Biochemist: The target is a DUF3168 domain-containing protein, with this sequence: MSSSPDIIKDASDALKPISDRKIIVMQGWYDKNIHDKHVTLWDLGENDENYSDDDAEGVTLSVQVTIFSESDEVELAREIKSLMKANDFSFDGRNGDDSKPEDGIYMKAQRFSKFYETEE

The starting minibinder is: NLAREIVDIIANNTGVEMMDPEELEGLSDEELEEYKRRLKKARHNKAAFFDIVMELFKFARRKRQ

In silico complex, binder last:
Amino acid sequence: MSSSPDIIKDASDALKPISDRKIIVMQGWYDKNIHDKHVTLWDLGENDENYSDDDAEGVTLSVQVTIFSESDEVELAREIKSLMKANDFSFDGRNGDDSKPEDGIYMKAQRFSKFYETEE
Amino acid sequence: NLAREIVDIIANNTGVEMMDPEELEGLSDEELEEYKRRLKKARHNKAAFFDIVMELFKFARRKRQ
Repeated sequence: MSSSPDIIKDASDALKPISDRKIIVMQGWYDKNIHDKHVTLWDLGENDENYSDDDAEGVTLSVQVTIFSESDEVELAREIKSLMKANDFSFDGRNGDDSKPEDGIYMKAQRFSKFYETEE
Repeated sequence: NLAREIVDIIANNTGVEMMDPEELEGLSDEELEEYKRRLKKARHNKAAFFDIVMELFKFARRKRQ
């Protein structure tokens, strides 16, 4: 079976230890109807600046992994970063809440990229 | 109105309605026009587009009180 790179599948696979603990890991964004913490995967695609790299050796794809939770999930964020790095993703940075939102949901976003080599 | 336009621009680009227009009513028309401009400019770069969405989403969450 031949297929294109699938960064959402690869990220989901990397985070299997988290989903095995019954923490929701899903493609998408915050779902106000989900009343438990959930981890979302958002495909950020290929950077326009890297077109020449596609032709030469492969492609770099990016994904955002965001935690939505009523708790400040510092440890889960560290575990996500560790799991992604163990599966050949590079860490590109964090965005999210620095302190407790007054009555909202904590949002912790991390961005990762992975290089997919062209096979001959 | 501008708030609805912004929510619609985001939903059309992402396929997801992430906030209600009412949650953006604390922003001035000048601020809303600037966000609309930034979203349109970033429409080809999902990472940059989503950075702007994150700013608006953080603002909208304060309005849920």

Structural biologist: The structures are modelled, so every effect on binding is a prediction rather than a measurement.

Biochemist: Does T14→F + A47→E + R61→Y reduce the binder's affinity for the target?

Structural biologist: Yes, predicted affinity decreases, so the starting design remains our reference. There, T14 rests against target W42, the A47 backbone hydrogen-bonds to target R111, and R61 engages the target's D97 and I105 backbone. The mutant cannot be placed reliably. Losing the salt bridge to D97 may hurt, but no substitution is isolated.

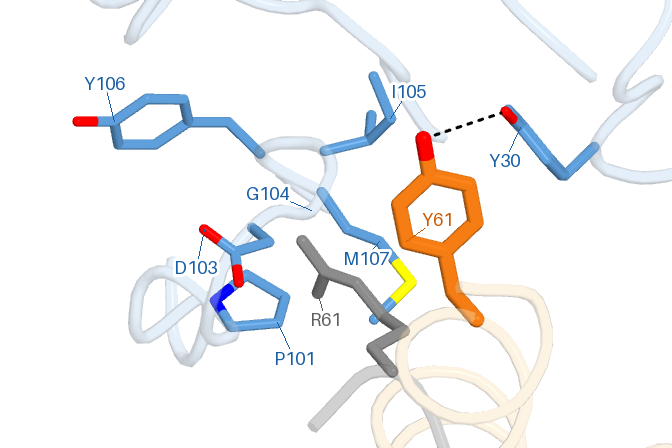
R61→Y near target Y30, D103 and I105, with the old side chain gray, the new one orange and target residues blue. In every panel, a dashed line is a polar contact in that particular model; some don't hold up in repeat predictions, and the text doesn't count them.

Biochemist: Does the R64→G mutant retain less affinity than the reference?

Structural biologist: No, it is predicted to retain about the same. R64 in the binder's helix 3 lies near the similarly charged target K32, while glycine makes no lasting contact. That repulsion apparently matters little, and the reference stands.

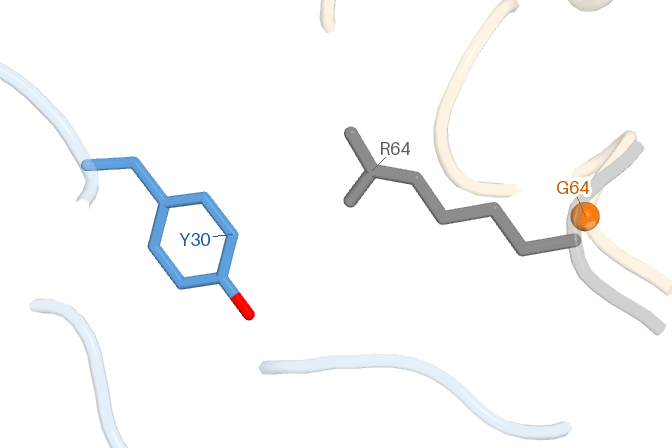
R64→G with target Y30.

Biochemist: Is D51→E + F57→D + K58→G an improvement?

Structural biologist: No, a large predicted regression, with no dependable binding geometry. In the reference, these helix 3 residues provide a salt bridge to target R111, packing against target W29, Y30, F68 and M107, and hydrogen bonds to target N95 and G96, respectively. Aspartate probably suits that hydrophobic patch poorly, though the other substitutions may share the blame.

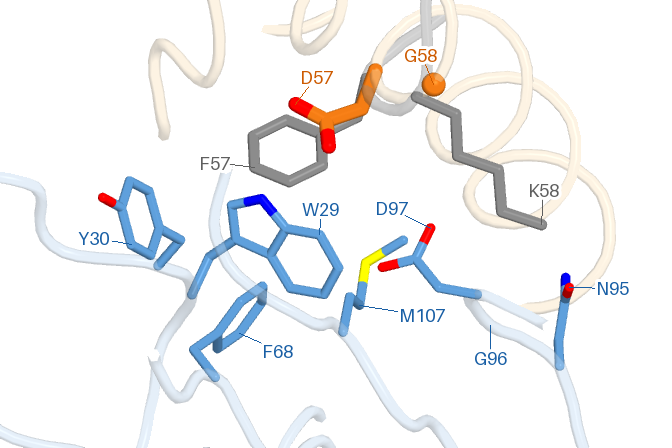
F57→D + K58→G laid onto the reference pose, near target W29, F68, N95 and M107.

Biochemist: Is F57→L predicted to strengthen or weaken binding?

Structural biologist: Neither; predicted binding stays about the same. Leucine keeps target Y30 and M107 but loses W29 and F68. The binder shifts: its T14, V16 and M18 leave target W42, M54 reaches it, and D20 pairs with target K32. The new contacts may offset the losses. The reference keeps F57.

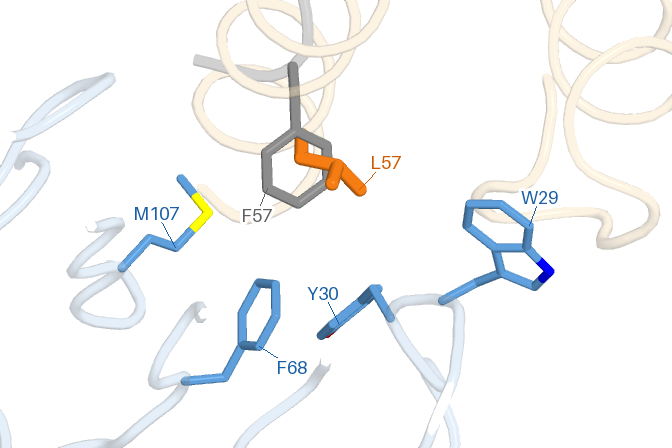
F57→L among target W29, Y30, F68 and M107.

Biochemist: Would M18→Y + K46→V + F57→V be a step backward?

Structural biologist: Yes, computed binding worsens greatly, and no trustworthy pose emerges. Originally, the binder's loop residue M18 touches target W29 and W42, K46 touches target L44, and F57 occupies the aromatic patch. Valine is short and favors helices less, which could undermine helix 3, but the effects cannot be separated.

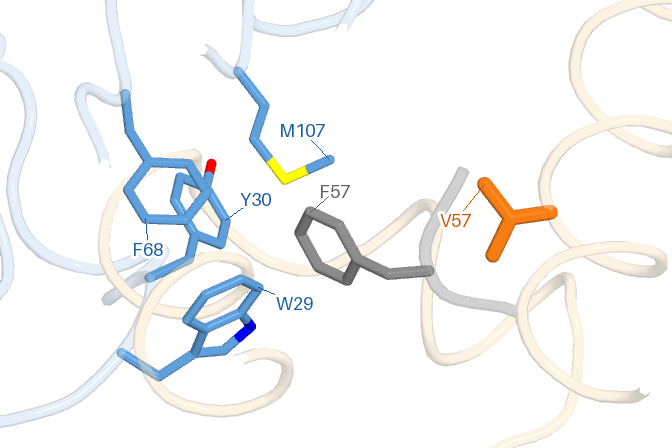
F57→V laid onto the reference pose, beside target W29, Y30, F68 and M107.

Biochemist: Does the F50→L mutant hold the target more tightly?

Structural biologist: Seemingly yes; its predicted grip tightens, and it becomes the reference. Both side chains reach from helix 3 to target W29, W42 and Q64, and binder D20 gains a salt bridge to target K32. The smaller leucine may fit more comfortably, although its unchanged partners do not explain the gain.

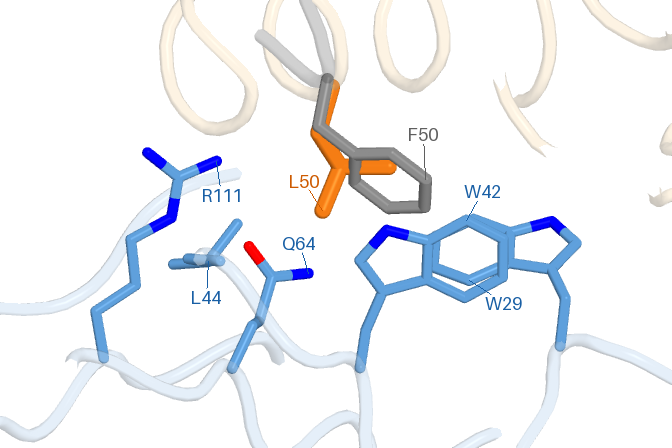
F50→L with target W29, W42 and Q64.

Biochemist: Does F57→W reduce affinity?

Structural biologist: No, predicted affinity increases, and W57 joins L50 in the reference. Tryptophan meets the same target residues, W29, Y30, F68 and M107, and its larger ring plausibly covers them better. Binder R61 also reaches target D103, while the D20 salt bridge and L50's contact with target W29 drop away.

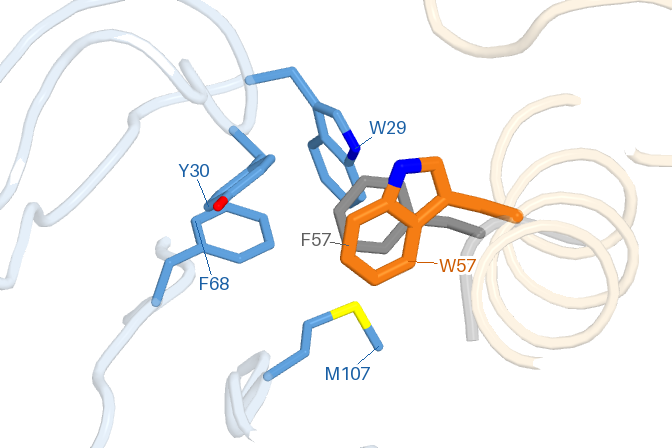
F57→W among target W29, Y30, F68 and M107.

Biochemist: Does T14→Q + K40→E + K58→R retain less affinity than the reference?

Structural biologist: No, it is predicted to hold far more, and all three enter the reference. Where T14 in helix 1 simply touches target W42, glutamine adds hydrogen bonds to target Q27 and the D43 backbone. Nearby, binder I10 gains target W42, and V16 and M18 settle against target Q27.

R58 trades lysine's hydrogen bond to target N95 for packing against E102, keeping M107. E40 in helix 2, like the lysine before it, has no persistent target contact. Glutamine's longer reach and amide group offer an attractive explanation, but the credit belongs to the combination.

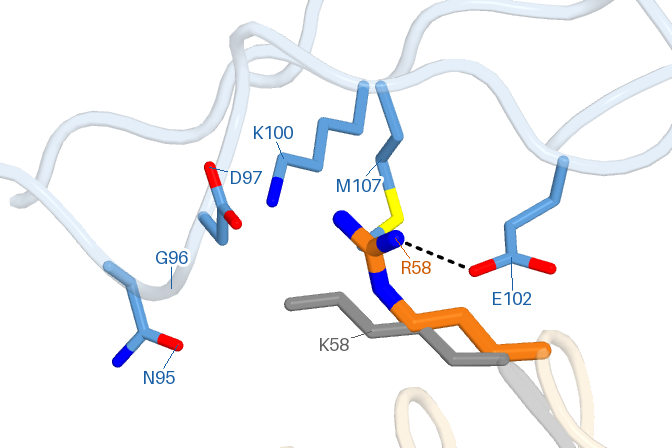
K58→R near target N95, E102 and M107.

Biochemist: Does L50→I represent an improvement?

Structural biologist: No, a large predicted regression. In the current reference, L50 touches target W29, W42, L44 and Q64. Isoleucine loses L44, and binder K46 loses a salt bridge to target D43, although other polar contacts form. Branching closer to the backbone may fit poorly here, suggesting that shape matters as well as hydrophobicity.

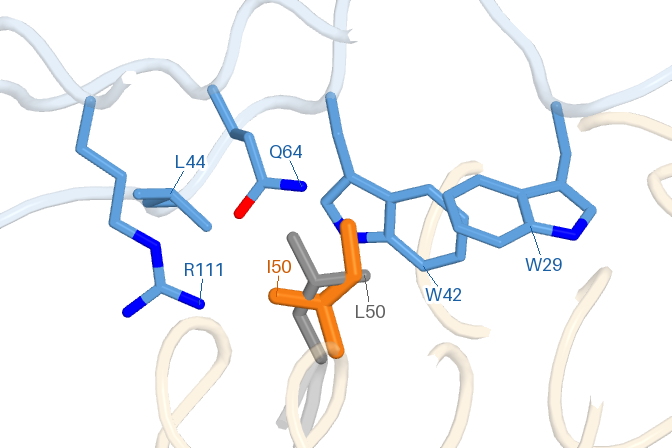
L50→I with target W29, W42, L44 and Q64.

Biochemist: Is Q14→M + M18→G + E23→D expected to strengthen or weaken binding?

Structural biologist: It is expected to weaken it greatly. M14 lies against target W29 and W42 without glutamine's hydrogen bonds. In the binder's loop, G18 merely grazes target Y30, giving up methionine's packing against Q27, G28 and W42 and its backbone hydrogen bond with W29. The shorter D23 loses target Y30. Any of these losses could contribute.

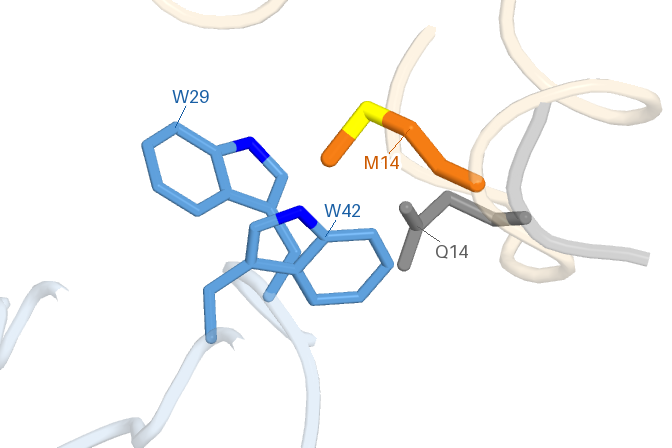
Q14→M beside target W29 and W42, with the old binder laid onto the new pose.

Biochemist: Would W57→M be a step backward?

Structural biologist: Yes, modelled binding worsens sharply. Methionine keeps target W29 and M107 but loses Y30 and F68, and binder Q14 loses hydrogen bonds to target Q27 and D43. A flexible chain probably cannot replace tryptophan's broad face. Still, leucine roughly matches phenylalanine in the starting design, so aromaticity alone is not the explanation.

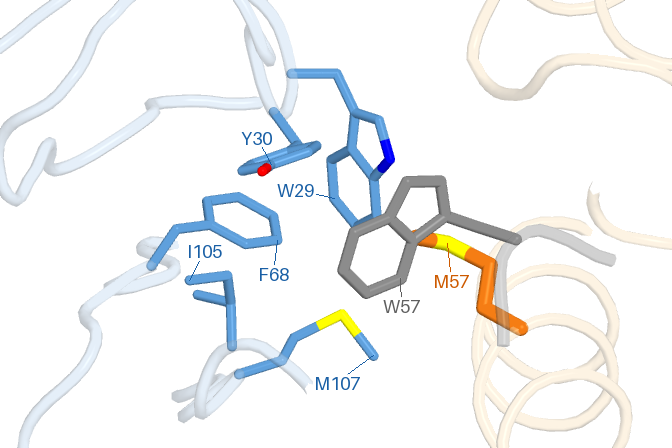
W57→M among target W29, Y30, F68 and M107.

Biochemist: Does the D51→N mutant hold on more tightly?

Structural biologist: Seemingly not; its predicted grip loosens greatly. The salt bridge to target R111 gives way to hydrogen bonds with N95 and R111, and binder I10 and Q14 lose contacts too. Since asparagine is nearly the same size as aspartate, the negative charge appears to be what counts.

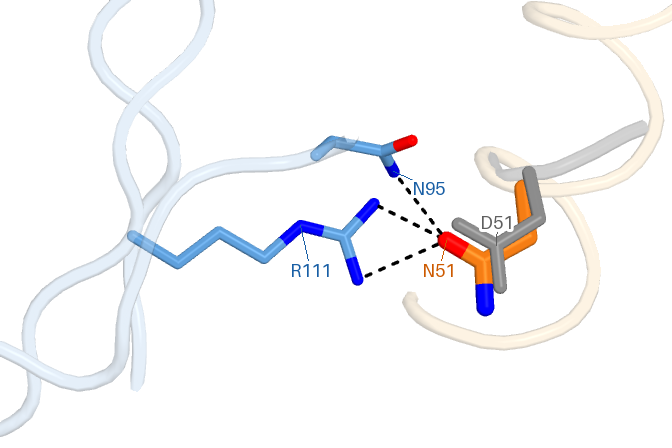
D51→N with target N95 and R111.

Biochemist: Does I10→M + R58→Q + R62→K reduce affinity?

Structural biologist: Yes, predicted affinity falls steeply. M10 in helix 1 loses isoleucine's contact with target W42. In helix 3, Q58 keeps target M107 but leaves E102, and K62, though still positive, lacks arginine's salt bridge to E102. Both helices lose contacts, so I cannot single out a cause.

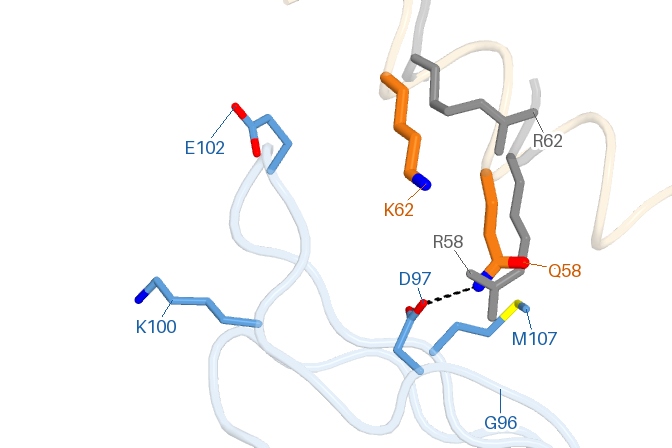
R58→Q + R62→K near target E102 and M107.

Biochemist: Does K46→Q retain less affinity than the reference?

Structural biologist: Yes, it is predicted to retain far less. Glutamine still leans on target L44 but cannot form lysine's salt bridge with D43. Binder Q14 also loses its hydrogen bond to that aspartate's backbone, so the charge pair may help position helices 1 and 3 against the same target strand.

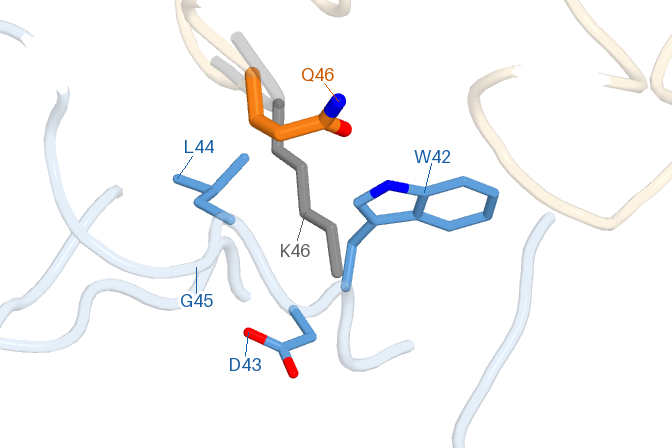
K46→Q beside target W42, D43 and L44.

Biochemist: Is F49→Y an improvement?

Structural biologist: No, a large computed regression. F49 in helix 3 packs against target W42, whereas tyrosine makes no stable target contact, and binder I10 leaves W42 too. The added hydroxyl may be hard to accommodate in this nonpolar cluster.

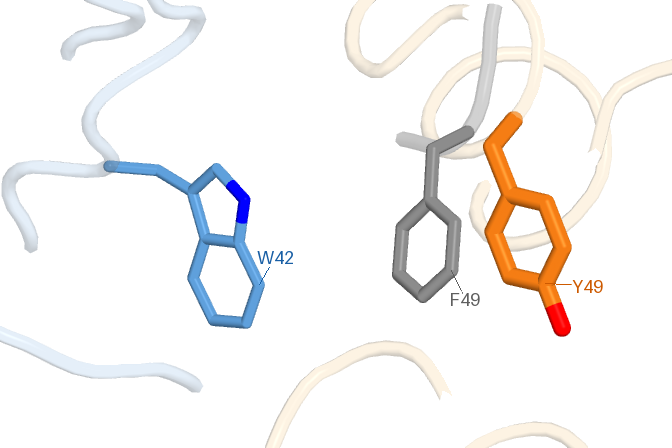
F49→Y with target W42.

Biochemist: Is N13→D + M18→P + L50→M predicted to strengthen or weaken binding?

Structural biologist: It is predicted to weaken it greatly. Binder position 13 only brushes target W42 either way, and M50 keeps leucine's partners. P18 touches target W29 but loses methionine's other packing and the backbone hydrogen bond. Proline restricts the backbone and lacks an amide hydrogen, making it a plausible culprit, though not an isolated one.

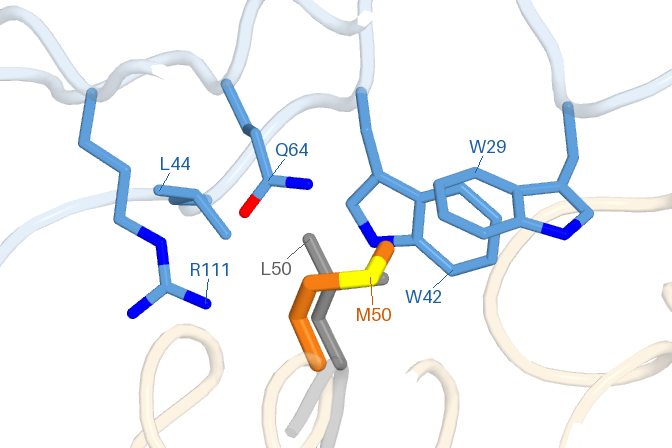
L50→M among target W29, W42, L44 and Q64.

Biochemist: Would A47→G + F49→K + D51→K be a step backward?

Structural biologist: Yes, predicted binding is much worse. G47, like alanine, only skims target L44 and R111, but may destabilize helix 3. K49 loses target W42, and K51, resting against target N95, puts a positive charge beside R111 in place of a salt bridge. Each could be costly.

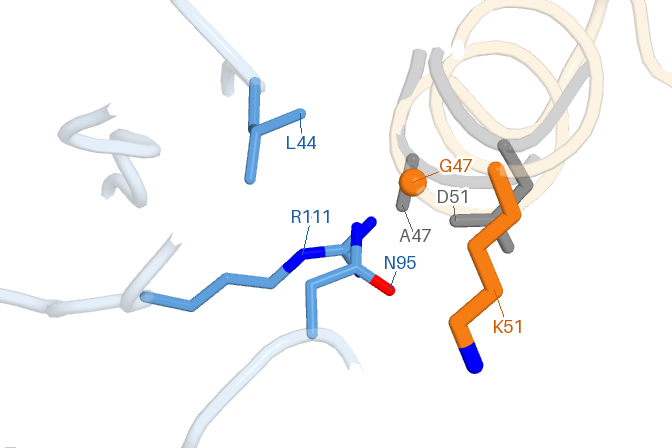
D51→K + A47→G near target L44, N95 and R111.

Biochemist: Does the M54→D mutant grip the target more tightly?

Structural biologist: Seemingly not; its modelled grip is far looser. M54 in helix 3 lies against target W29 and M107. Aspartate keeps M107 and gains hydrogen bonds to target Q64 and N95, but loses W29. Those bonds probably cannot repay the lost packing and the cost of stripping water from a charge.

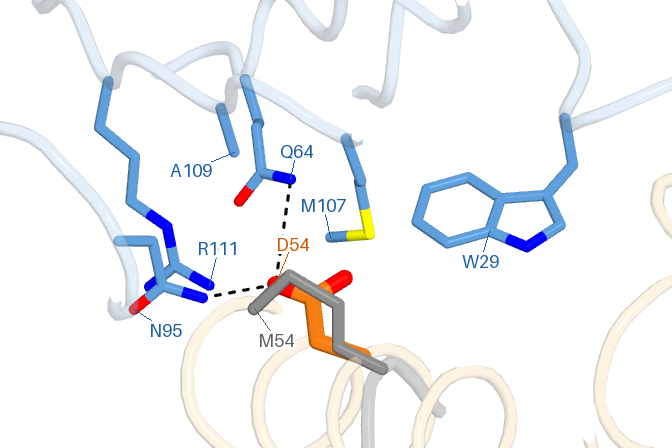
M54→D with target W29, Q64, N95 and M107.

Biochemist: Does Q14→D + F49→L + R61→V reduce affinity?

Structural biologist: Yes, computed affinity drops sharply. D14 still touches target W42 but lacks glutamine's hydrogen bonds, and L49 loses W42. V61 touches target D103 without arginine's salt bridge to it or hydrogen bond to the E102 backbone. The smaller side chains may all lack the necessary reach or chemistry, but their shares are unresolved.

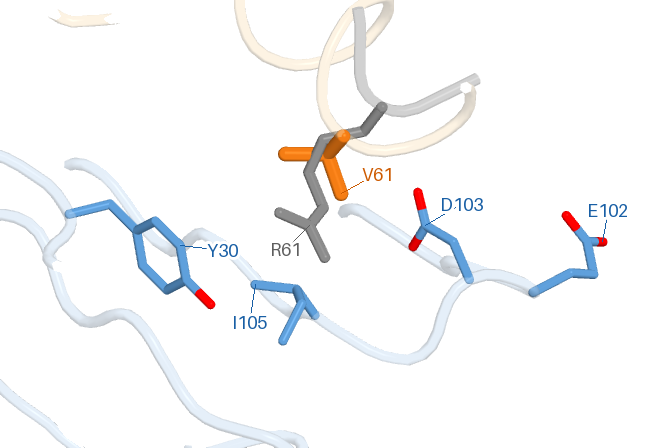
R61→V near target E102, D103 and I105.

Biochemist: Which design comes out best overall?

Structural biologist: The one carrying T14→Q + K40→E + F50→L + F57→W + K58→R, which has a confidently modelled interface and is predicted to bind far better than the start. Its sequence is: NLAREIVDIIANNQGVEMMDPEELEGLSDEELEEYKRRLEKARHNKAAFLDIVMELWRFARRKRQ

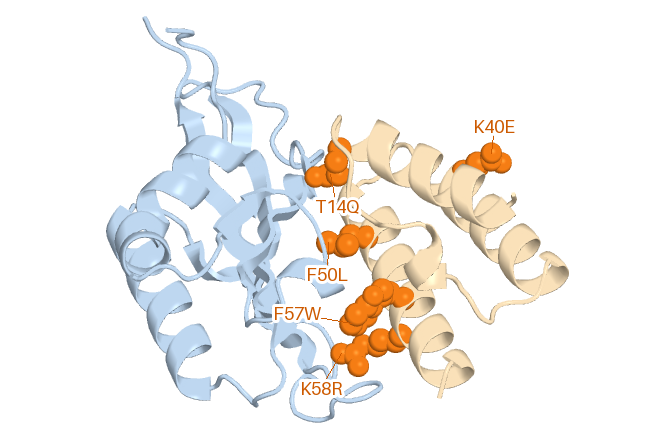
The final complex, with the target pale blue, the binder pale orange and side chains that differ from the start as orange spheres.

Biochemist: What does this target want from a binder?

Structural biologist: The predictions favor a closely fitted hydrophobic center on helix 3: phenylalanine at 49 against target W42, leucine at 50 against W29, W42 and L44, methionine at 54 against W29 and M107, and tryptophan at 57 across W29, Y30, F68 and M107. Around it they favor complementary charges, especially binder K46 for target D43 and binder D51 for target R111.

With support only from combined substitutions, they also favor binder arginines at 58, 61 and 62 facing the target's acidic E102 and D103 loop, isoleucine at 10 against target W42, glutamine at 14 for hydrogen bonds to target Q27 and D43, and methionine at 18 with its backbone bonded to target W29.

They disfavor putting charge into the hydrophobic center, neutralizing binder position 46 or 51, and replacing W57 with methionine. Even conservative substitutions, such as isoleucine at 50 or tyrosine at 49, carry a large predicted cost.